# Reading a nanobody interface with the ribonuclease P protein

The target is the protein component of Streptococcus ribonuclease P, the enzyme that trims the 5′ ends of precursor tRNAs. The site spans strands, helices and loops, with aromatic and aliphatic side chains alongside several lysines and arginines.

Target sequence: MKKTHRVKSDKDFKAIFDYGKSAANRHFVLYYLDKNYPHYRVGLSVSKKLGNAVVRNNIKRKIRHAFMELSQDIDHKDYVIIARKGVENLDYQAIKKNMIHVFSIAKCYSKKG

Starting nanobody sequence: EVQLVESGGGLVQPGGSLRLSCAASGFTLDGMEFIHWVRRAPGKGEELVARILAPIGLTYYADSVKGRFTISADISKNTAYLQMNSLRVEDTAVYYCARDILEEGVETRVGSNLHWGQGTLVTVSS

The two are predicted to dock like this:
Amino acid sequence: MKKTHRVKSDKDFKAIFDYGKSAANRHFVLYYLDKNYPHYRVGLSVSKKLGNAVVRNNIKRKIRHAFMELSQDIDHKDYVIIARKGVENLDYQAIKKNMIHVFSIAKCYSKKG
Amino acid sequence: EVQLVESGGGLVQPGGSLRLSCAASGFTLDGMEFIHWVRRAPGKGEELVARILAPIGLTYYADSVKGRFTISADISKNTAYLQMNSLRVEDTAVYYCARDILEEGVETRVGSNLHWGQGTLVTVSS
């Protein structure tokens, strides 16, 4: 995931807070605007409760990689992806499956055939 | 059992300051739900004052309080705060702390499904 596609500023997050929607499953909370853009941007949060810095960075890498693989099937919106407790126990395939599921709850996932 | 208990309200003169606290139990503030401060003035409806997503530290403020009020959270104490400075008579209201209810499998608009505290009265009067 390129650095320009990451949500990093307070201004970027404020629109999501003001007008945003949420979707959740057991492993993820997804915040997003109900509006499409030419490009997506993704903010990612992993709580300190999930582990030390090494563990959290490993989780972040898996989530970013999964998002890049799924991105052609995901609507172009601004997203904040938040990992819930339990994600630290998931392998890559389980993370990817749970991401597909939470984006499907948000009605932002459409597999291209 | 989820509970939100507000405290710190009272009588204060215009220009004064108060700090409200919202002590959470039955859940932790790092649980990725927004915490909101909402107020009800006599004869008026509910007004969102501020909200915070504590683990990220992201905040929102209504225009009516921007620059005067600060929302914060102390995750170690499981408590959210509203620092209210430069208080005005029109800030008189019952102030409620509220938490988003995140239902799994459901898409929800932020702030549309809330668990409410009991409220604390703030009176700004000379």
């Amino acid at each position: 995931m390129k650095k320009t596609h990451r949500v990093k500023s307070d201004k970027d997050f404020k629109a999501i807070f003001d007008y945003g929607k949420s979707a959740a499953n057991r492993h993820f909370v997804l915040y997003y605007l109900d509006k499409n853009y030419p490009h997506y941007r993704v903010g990612l949060s992993v709580s300190k409760k999930l582990g030390n810095a090494v563990v959290r960075n490993n989780i972040k890498r898996k989530i970013r990689h999964a998002f890049m693989e799924l991105s052609q099937d995901i609507d172009h919106k601004d997203y904040v992806i938040i990992a819930r407790k339990g994600v630290e126990n998931l392998d890559y395939q389980a993370i990817k499956k749970n991401m597909i599921h939470v984006f499907s709850i948000a009605k932002c996932y459409s597999k291209k055939g | 059992e989820v509970q939100l208990v507000e405290s710190g309200g009272g009588l204060v003169q215009p220009g004064g300051s108060l700090r409200l606290s919202c002590a959470a139990s039955g859940f932790t503030l790092d649980g990725m739900e927004f915490i909101h401060w909402v107020r009800r003035a006599p004869g008026k409806g509910e007004e969102l004052v501020a909200r915070i997503l504590a683990p990220i530290g992201l905040t929102y403020y209504a225009d009516s309080v921007k620059g005067r009020f600060t929302i914060s959270a102390d995750i170690s104490k499981n408590t959210a705060y509203l620092q209210m400075n430069s208080l005005r008579v029109e800030d008189t209201a019952v102030y409620y702390c509220a938490r988003d209810i995140l239902e799994e499998g459901v898409e929800t608009r932020v702030g549309s499904n809330l668990h409410w505290g009991q409220g604390t009265l703030v009176t700004v009067s000379s």

All structures and changes in binding described here are computed, not measured. Numbering runs sequentially along each chain, without an antibody scheme. The binder meets the target through its loops CDR1, CDR2 and CDR3. Each variant is built on and compared with the baseline, the best design so far.

## T28E, E104W and R109D

Is predicted binding better after T28E, E104W and R109D, or not?

Prediction: It is far worse, and the starting design stays the baseline.

In the baseline, binder E104 rests against target N25 and forms a salt bridge with target R84. Binder T28 grazes target K49, and binder R109 lies near the similarly charged target K21. The variant cannot be placed reliably. Tryptophan cannot supply the salt bridge, a plausible cost, although the three effects cannot be separated.

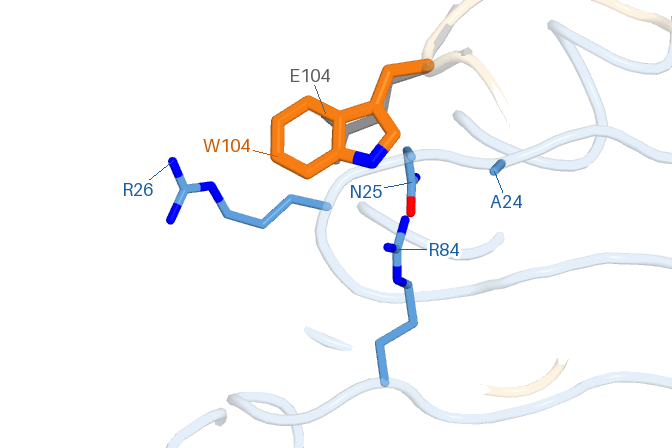
E104W beside target A24, N25, R26 and R84, with the old side chain gray, the new one orange and target residues blue. Only one of the repeated predictions is pictured each time, with dashes for its possible hydrogen bonds; the text counts only contacts that most of the models share.

## E33T and V110A

Is the E33T, V110A variant expected to weaken or strengthen association with the target?

Prediction: It weakens it, so neither change is kept.

In CDR3, binder V110 lies against target G20 and Y31 and shares a backbone hydrogen bond with that glycine. Binder E33, in CDR1, only brushes target Y31. No dependable structure emerges for the variant, but alanine's smaller nonpolar surface makes lost packing a reasonable suspect.

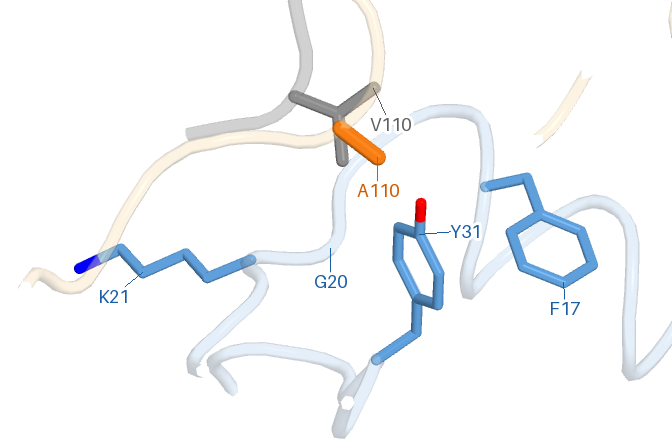
V110A with target F17, G20, K21 and Y31.

## F34E and R51V

Do F34E and R51V reduce the binder's modelled affinity?

Prediction: Yes, they reduce it sharply. The baseline stands.

Binder F34 in CDR1 meets the rings of target F17 and Y31, while binder R51 in CDR2 hydrogen-bonds to the backbone of target F17. The new arrangement is uncertain. Glutamate would bring charge to an aromatic patch, and valine's side chain cannot donate a hydrogen bond, so either could contribute.

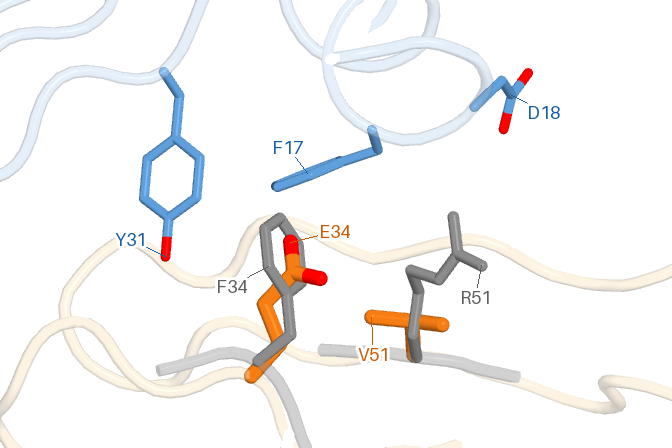
F34E and R51V laid onto the baseline's pose, with target F17, D18 and Y31.

## G105W and V110S

Do G105W and V110S compromise predicted binding?

Prediction: Yes, severely, and both are dropped.

Binder G105 and V110 pair CDR3 with the target backbone at A24 and G20, respectively. The variant has no trustworthy placement. Tryptophan may crowd a close backbone approach, while serine may give up valine's nonpolar contact with target Y31.

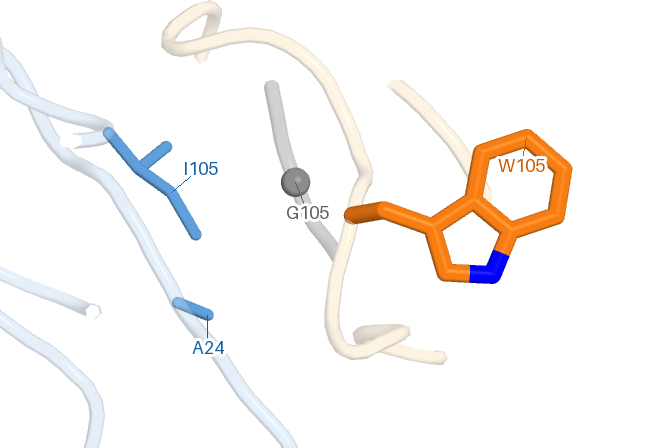
Binder G105W with target A24 and I105.

## E104R

Is E104R harmful or helpful to the modelled complex?

Prediction: Very harmful. The baseline is unchanged.

This change reverses the charge of the CDR3 residue that touches target N25 and pairs with target R84. The new contacts cannot be established, but repulsion from target R84 and nearby R26 is a likely explanation.

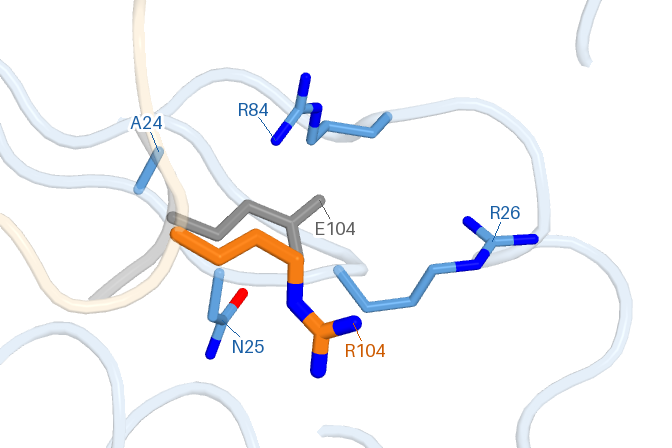
E104R with target A24, N25, R26 and R84.

## D30Y

Is computed binding better after D30Y, or not?

Prediction: Not better; it is about the same, so the aspartate stays.

Binder D30 in CDR1 only skims target S47 and K49. Tyrosine settles against that lysine, but the added packing appears to be worth little, or may simply offset the loss of a negative charge near a positive one.

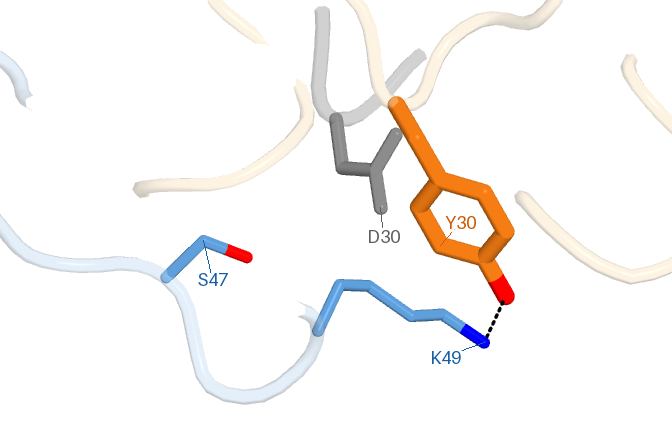
D30Y with target S47 and K49.

## M32A

Does the M32A variant weaken or strengthen the predicted association?

Prediction: It strengthens it and becomes the baseline.

At this CDR1 position, alanine keeps methionine's contacts with target V29 and I82, along with the backbone hydrogen bond to target Y31. Binder T28 also gains a hydrogen bond to target K49. The smaller side chain may let the loop sit more comfortably while still covering the nonpolar patch.

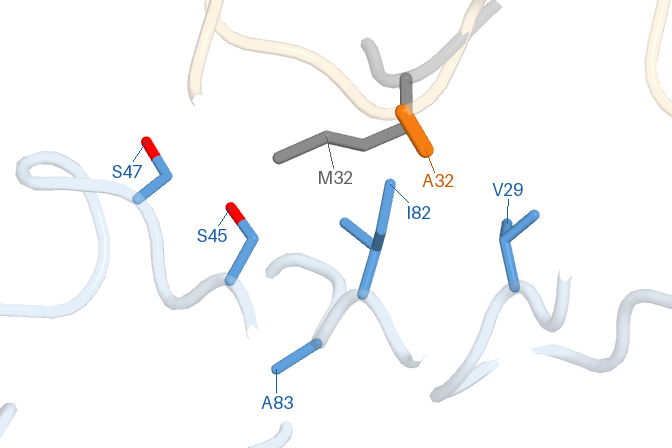
M32A with target V29, S45, S47, I82 and A83.

## A32M and V110A

Are A32M and V110A expected to reduce affinity for the target?

Prediction: Yes, greatly. The baseline keeps A32 and V110.

Before the changes, binder A32 touches target V29 and I82, and binder V110 touches target G20, K21 and Y31. Afterwards, no reliable complex is found. Restoring methionine undoes a favorable change, and trimming valine probably adds a cost by removing packing from CDR3.

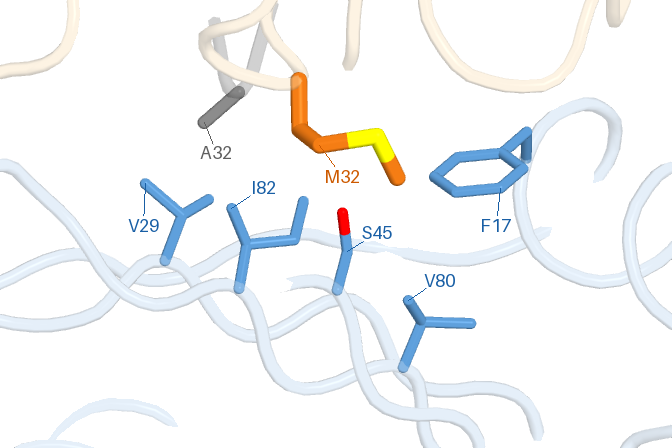
A32M with target F17, V29, S45, V80 and I82.

## E33Y, F34W and L53Y

Is modelled binding compromised by E33Y, F34W and L53Y?

Prediction: Yes, badly, and none is carried forward.

Binder F34 covers target F17 and Y31, and binder L53 in CDR2 covers target Y31 and I82. Binder E33 makes only glancing contact with target Y31 and R84. All three replacements are larger, so crowding around target Y31 is plausible, though the variant's position is too uncertain to confirm it.

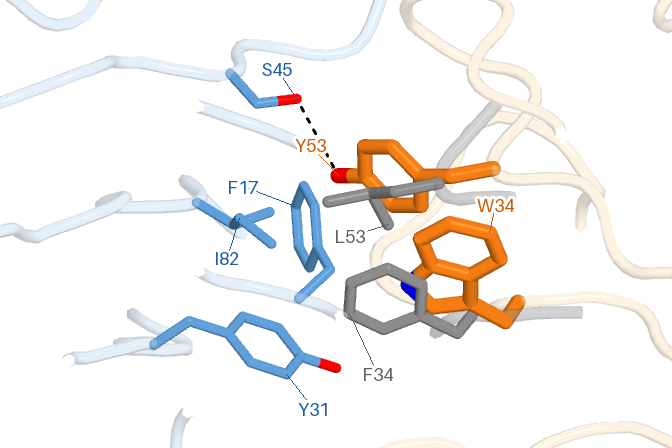
L53Y and F34W with target F17, Y31, S45 and I82.

## F34N and E107V

Are F34N and E107V harmful or helpful to the predicted complex?

Prediction: Helpful. Both enter the baseline.

Binder N34 still touches target F17 and replaces ring packing against target Y31 with a hydrogen bond. In CDR3, binder V107 gives up glutamate's salt bridge to target K21 and its contacts with target Y32, resting instead on target K21 and I105.

Elsewhere, binder R51 and V110 gain packing against target F17, and binder D100 hydrogen-bonds to target Y31, while binder E104 loses its salt bridge to target R84. The new contacts may outweigh the lost charge pairs, but neither change can be credited alone.

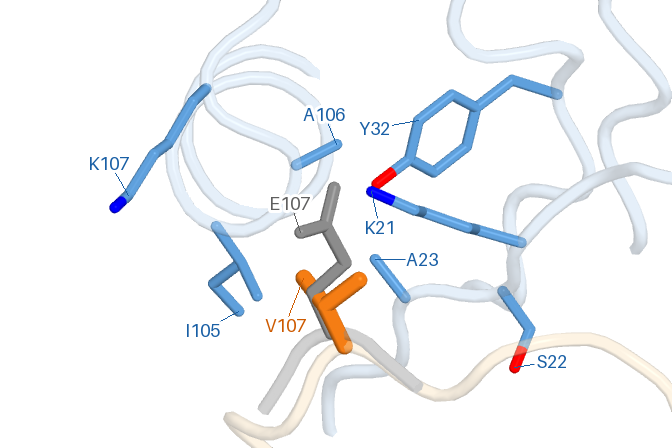
Binder E107V with target K21, S22, A23, Y32, I105, A106 and K107.

## A32D

Is predicted binding better after A32D, or not?

Prediction: It is worse, so alanine stays.

Aspartate preserves alanine's contacts with target V29, Y31 and I82 and adds a salt bridge to target R84, while binder L53 loses contact with target I82. Stripping water from a charge beside nonpolar residues may cost more than the salt bridge returns.

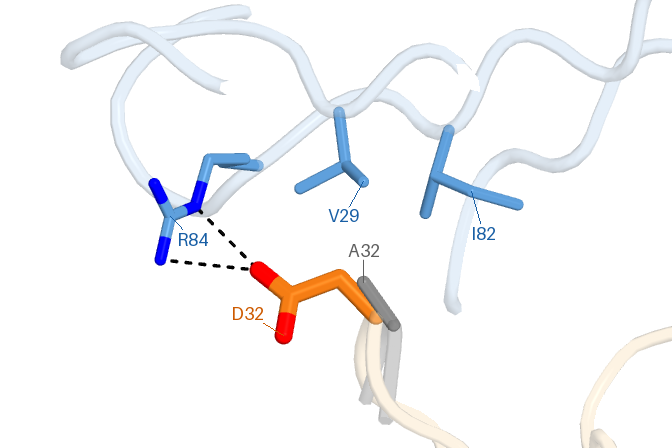
A32D with target V29, I82 and R84.

## V110Q

Does the V110Q variant weaken or strengthen the computed association?

Prediction: It weakens it, and the baseline retains valine.

Glutamine maintains the backbone hydrogen bond with target G20 and the packing against target F17, G20 and Y31, but no longer lies against target K21. With so much preserved, the likely difference is chemical: a flexible, polar side chain suits these rings less well than compact, nonpolar valine.

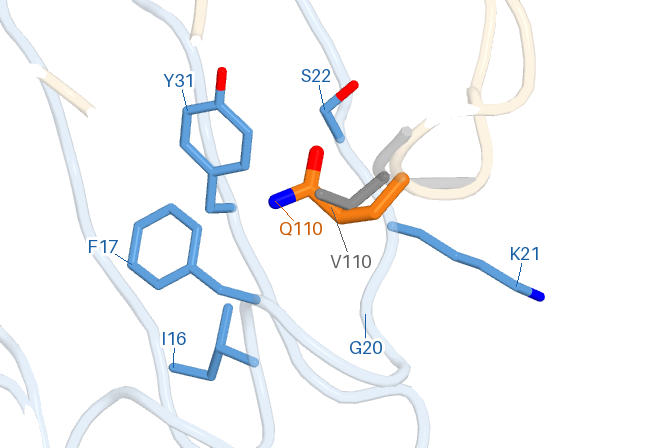
V110Q with target I16, F17, G20, K21, S22 and Y31.

## G31P, N34F and L58Y

Do G31P, N34F and L58Y reduce the binder's predicted affinity?

Prediction: No, they raise it, and all three join the baseline.

Binder P31 touches target S47, where glycine has no consistent partner, and may also stiffen CDR1. Binder F34 trades asparagine's hydrogen bond for renewed packing against target Y31. In CDR2, binder Y58 keeps leucine's contacts with target F13 and F17 and also reaches target K14.

Binder D30 leaves target S47 and K49 for a salt bridge with target R84. The backbone of binder P55 bonds to target S45, and binder I56 meets target F13, while binder R51 loses its hydrogen bond to target F17. The gain belongs to the combination, since no change is isolated.

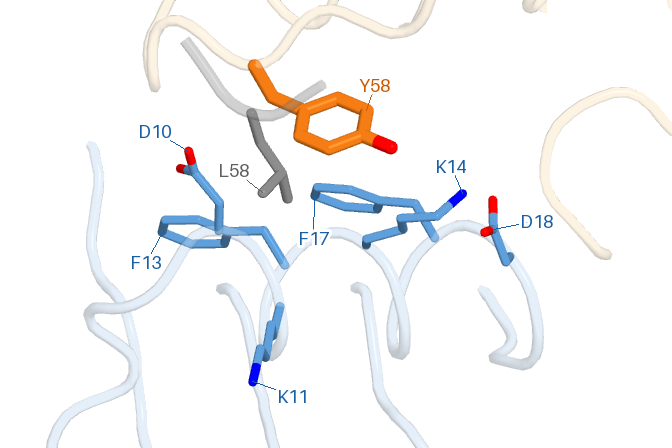
L58Y with target D10, K11, F13, K14, F17 and D18.

## L53M and G105Y

Do L53M and G105Y compromise computed binding?

Prediction: Yes, by a wide margin. Neither is kept.

Binder M53 retains leucine's contacts with target Y31 and I82 but loses target F17. Binder Y105 preserves the backbone bond to target A24 and adds packing against target H101 and I105, and binder framework residue I75 meets target K49. However, binder P55 loses its bond to target S45, and binder E104 its packing against target R26. The additions may come at the price of shifting the binder out of a better fit.

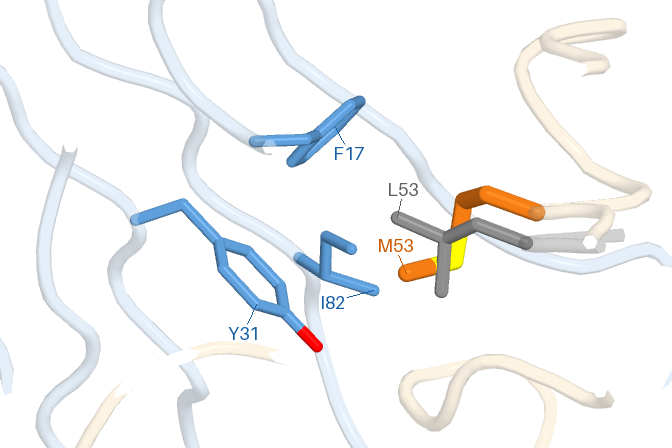
L53M with target F17, Y31 and I82.

## Y58V and G105F

Are Y58V and G105F harmful or helpful to the modelled complex?

Prediction: Very harmful, so the baseline holds.

Binder Y58 spans target F13, K14 and F17, a reach that valine probably lacks. Phenylalanine puts another large ring in place of binder G105, the backbone partner of target A24. Without a credible structure for the variant, either change could be responsible.

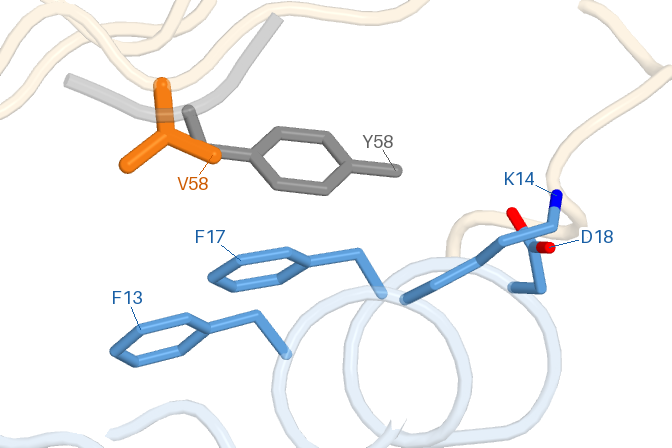
Y58V laid onto the baseline's pose, with target F13, K14, F17 and D18.

## A32I, E104Q and R109L

Is binding expected to be better after A32I, E104Q and R109L, or not?

Prediction: It is much worse, and the changes are set aside.

Binder I32 adds target R84 to alanine's contacts. Binder Q104 still touches target N25 and R26 but lacks glutamate's hydrogen bond to the latter's backbone. Binder L109 rests on target K21, removing a like-charge pairing but also arginine's hydrogen bonds to the target backbone at Y19 and G20.

Although binder Y58 gains a hydrogen bond to target D18, binder P31, E33 and L53 lose their interactions with target S47, R84 and I82, respectively. Both displacement of CDR1 and lost CDR3 hydrogen bonds may contribute.

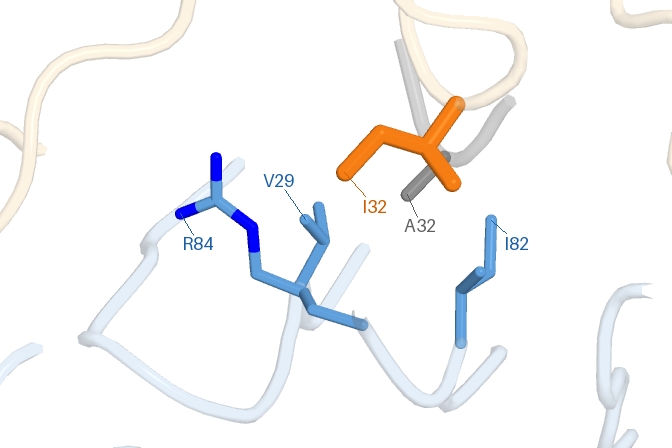
A32I with target V29, I82 and R84.

## P31S, A32Y and R109L

Does the P31S, A32Y, R109L variant weaken or strengthen the predicted association?

Prediction: It weakens it greatly, leaving the baseline in place.

Binder S31 loses proline's contact with target S47, and binder L109 only grazes the stretch where arginine forms hydrogen bonds. Binder Y32 leaves target V29 and gains packing and hydrogen bonds at target S45 and S47.

Binder D30 switches its salt bridge from target R84 to K49, and binder Y58 bonds to target D18. Meanwhile, binder E33 loses its bridge to target R84, and binder L53 its contact with target Y31. The bulky tyrosine may be rearranging the interface, though its effect cannot be separated from the others.

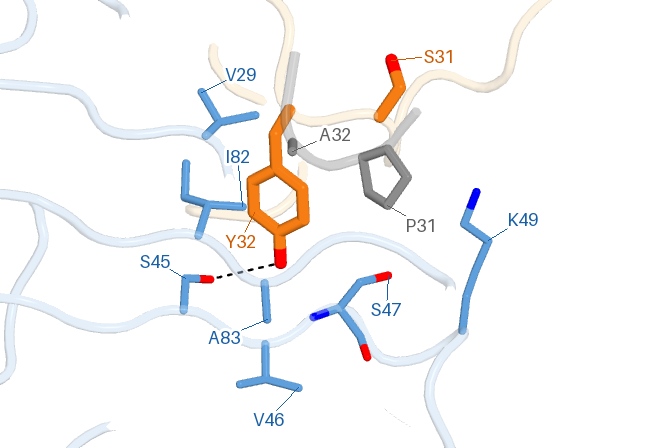
A32Y and P31S with target V29, S45, V46, S47, K49, I82 and A83.

## The best design: G31P, M32A, L58Y and E107V

The best design is the baseline reached with G31P, N34F and L58Y. It also carries M32A and E107V, and is predicted to bind far better than the start.

Final sequence: EVQLVESGGGLVQPGGSLRLSCAASGFTLDPAEFIHWVRRAPGKGEELVARILAPIGYTYYADSVKGRFTISADISKNTAYLQMNSLRVEDTAVYYCARDILEEGVVTRVGSNLHWGQGTLVTVSS

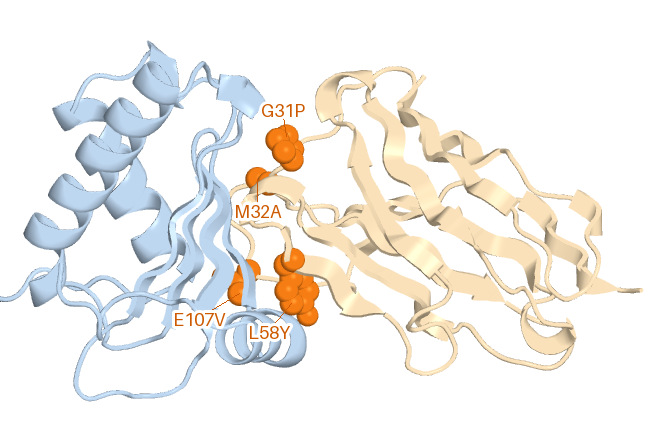
The whole final complex, with the target pale blue, the binder pale orange and side chains that differ from the start as orange spheres.

## What this target wants from a binder

The predictions favor well-fitted, largely nonpolar cover for target F13, F17, V29, Y31 and I82, supplied by binder A32, F34, L53, I56, Y58 and V110. Single changes give the clearest guidance: small, uncharged alanine at binder position 32, valine over glutamine at 110, and glutamate over arginine at 104. Binder P31, Y58 and V107 are supported only in combinations, and both phenylalanine and asparagine at binder position 34 appear in improved variants.

The favored structure also runs CDR3 along target residues 19 to 24, with hydrogen bonds from binder G105, T108 and R109, and sets the acidic binder D30 and E33 against target R84.

The predictions argue against bulk or negative charge at binder position 32 and positive charge at 104. More tentatively, they disfavor large rings at binder position 105, smaller residues at 110, and replacing binder L53 or R109. They favor preserving the overall fit over adding a contact that disturbs it.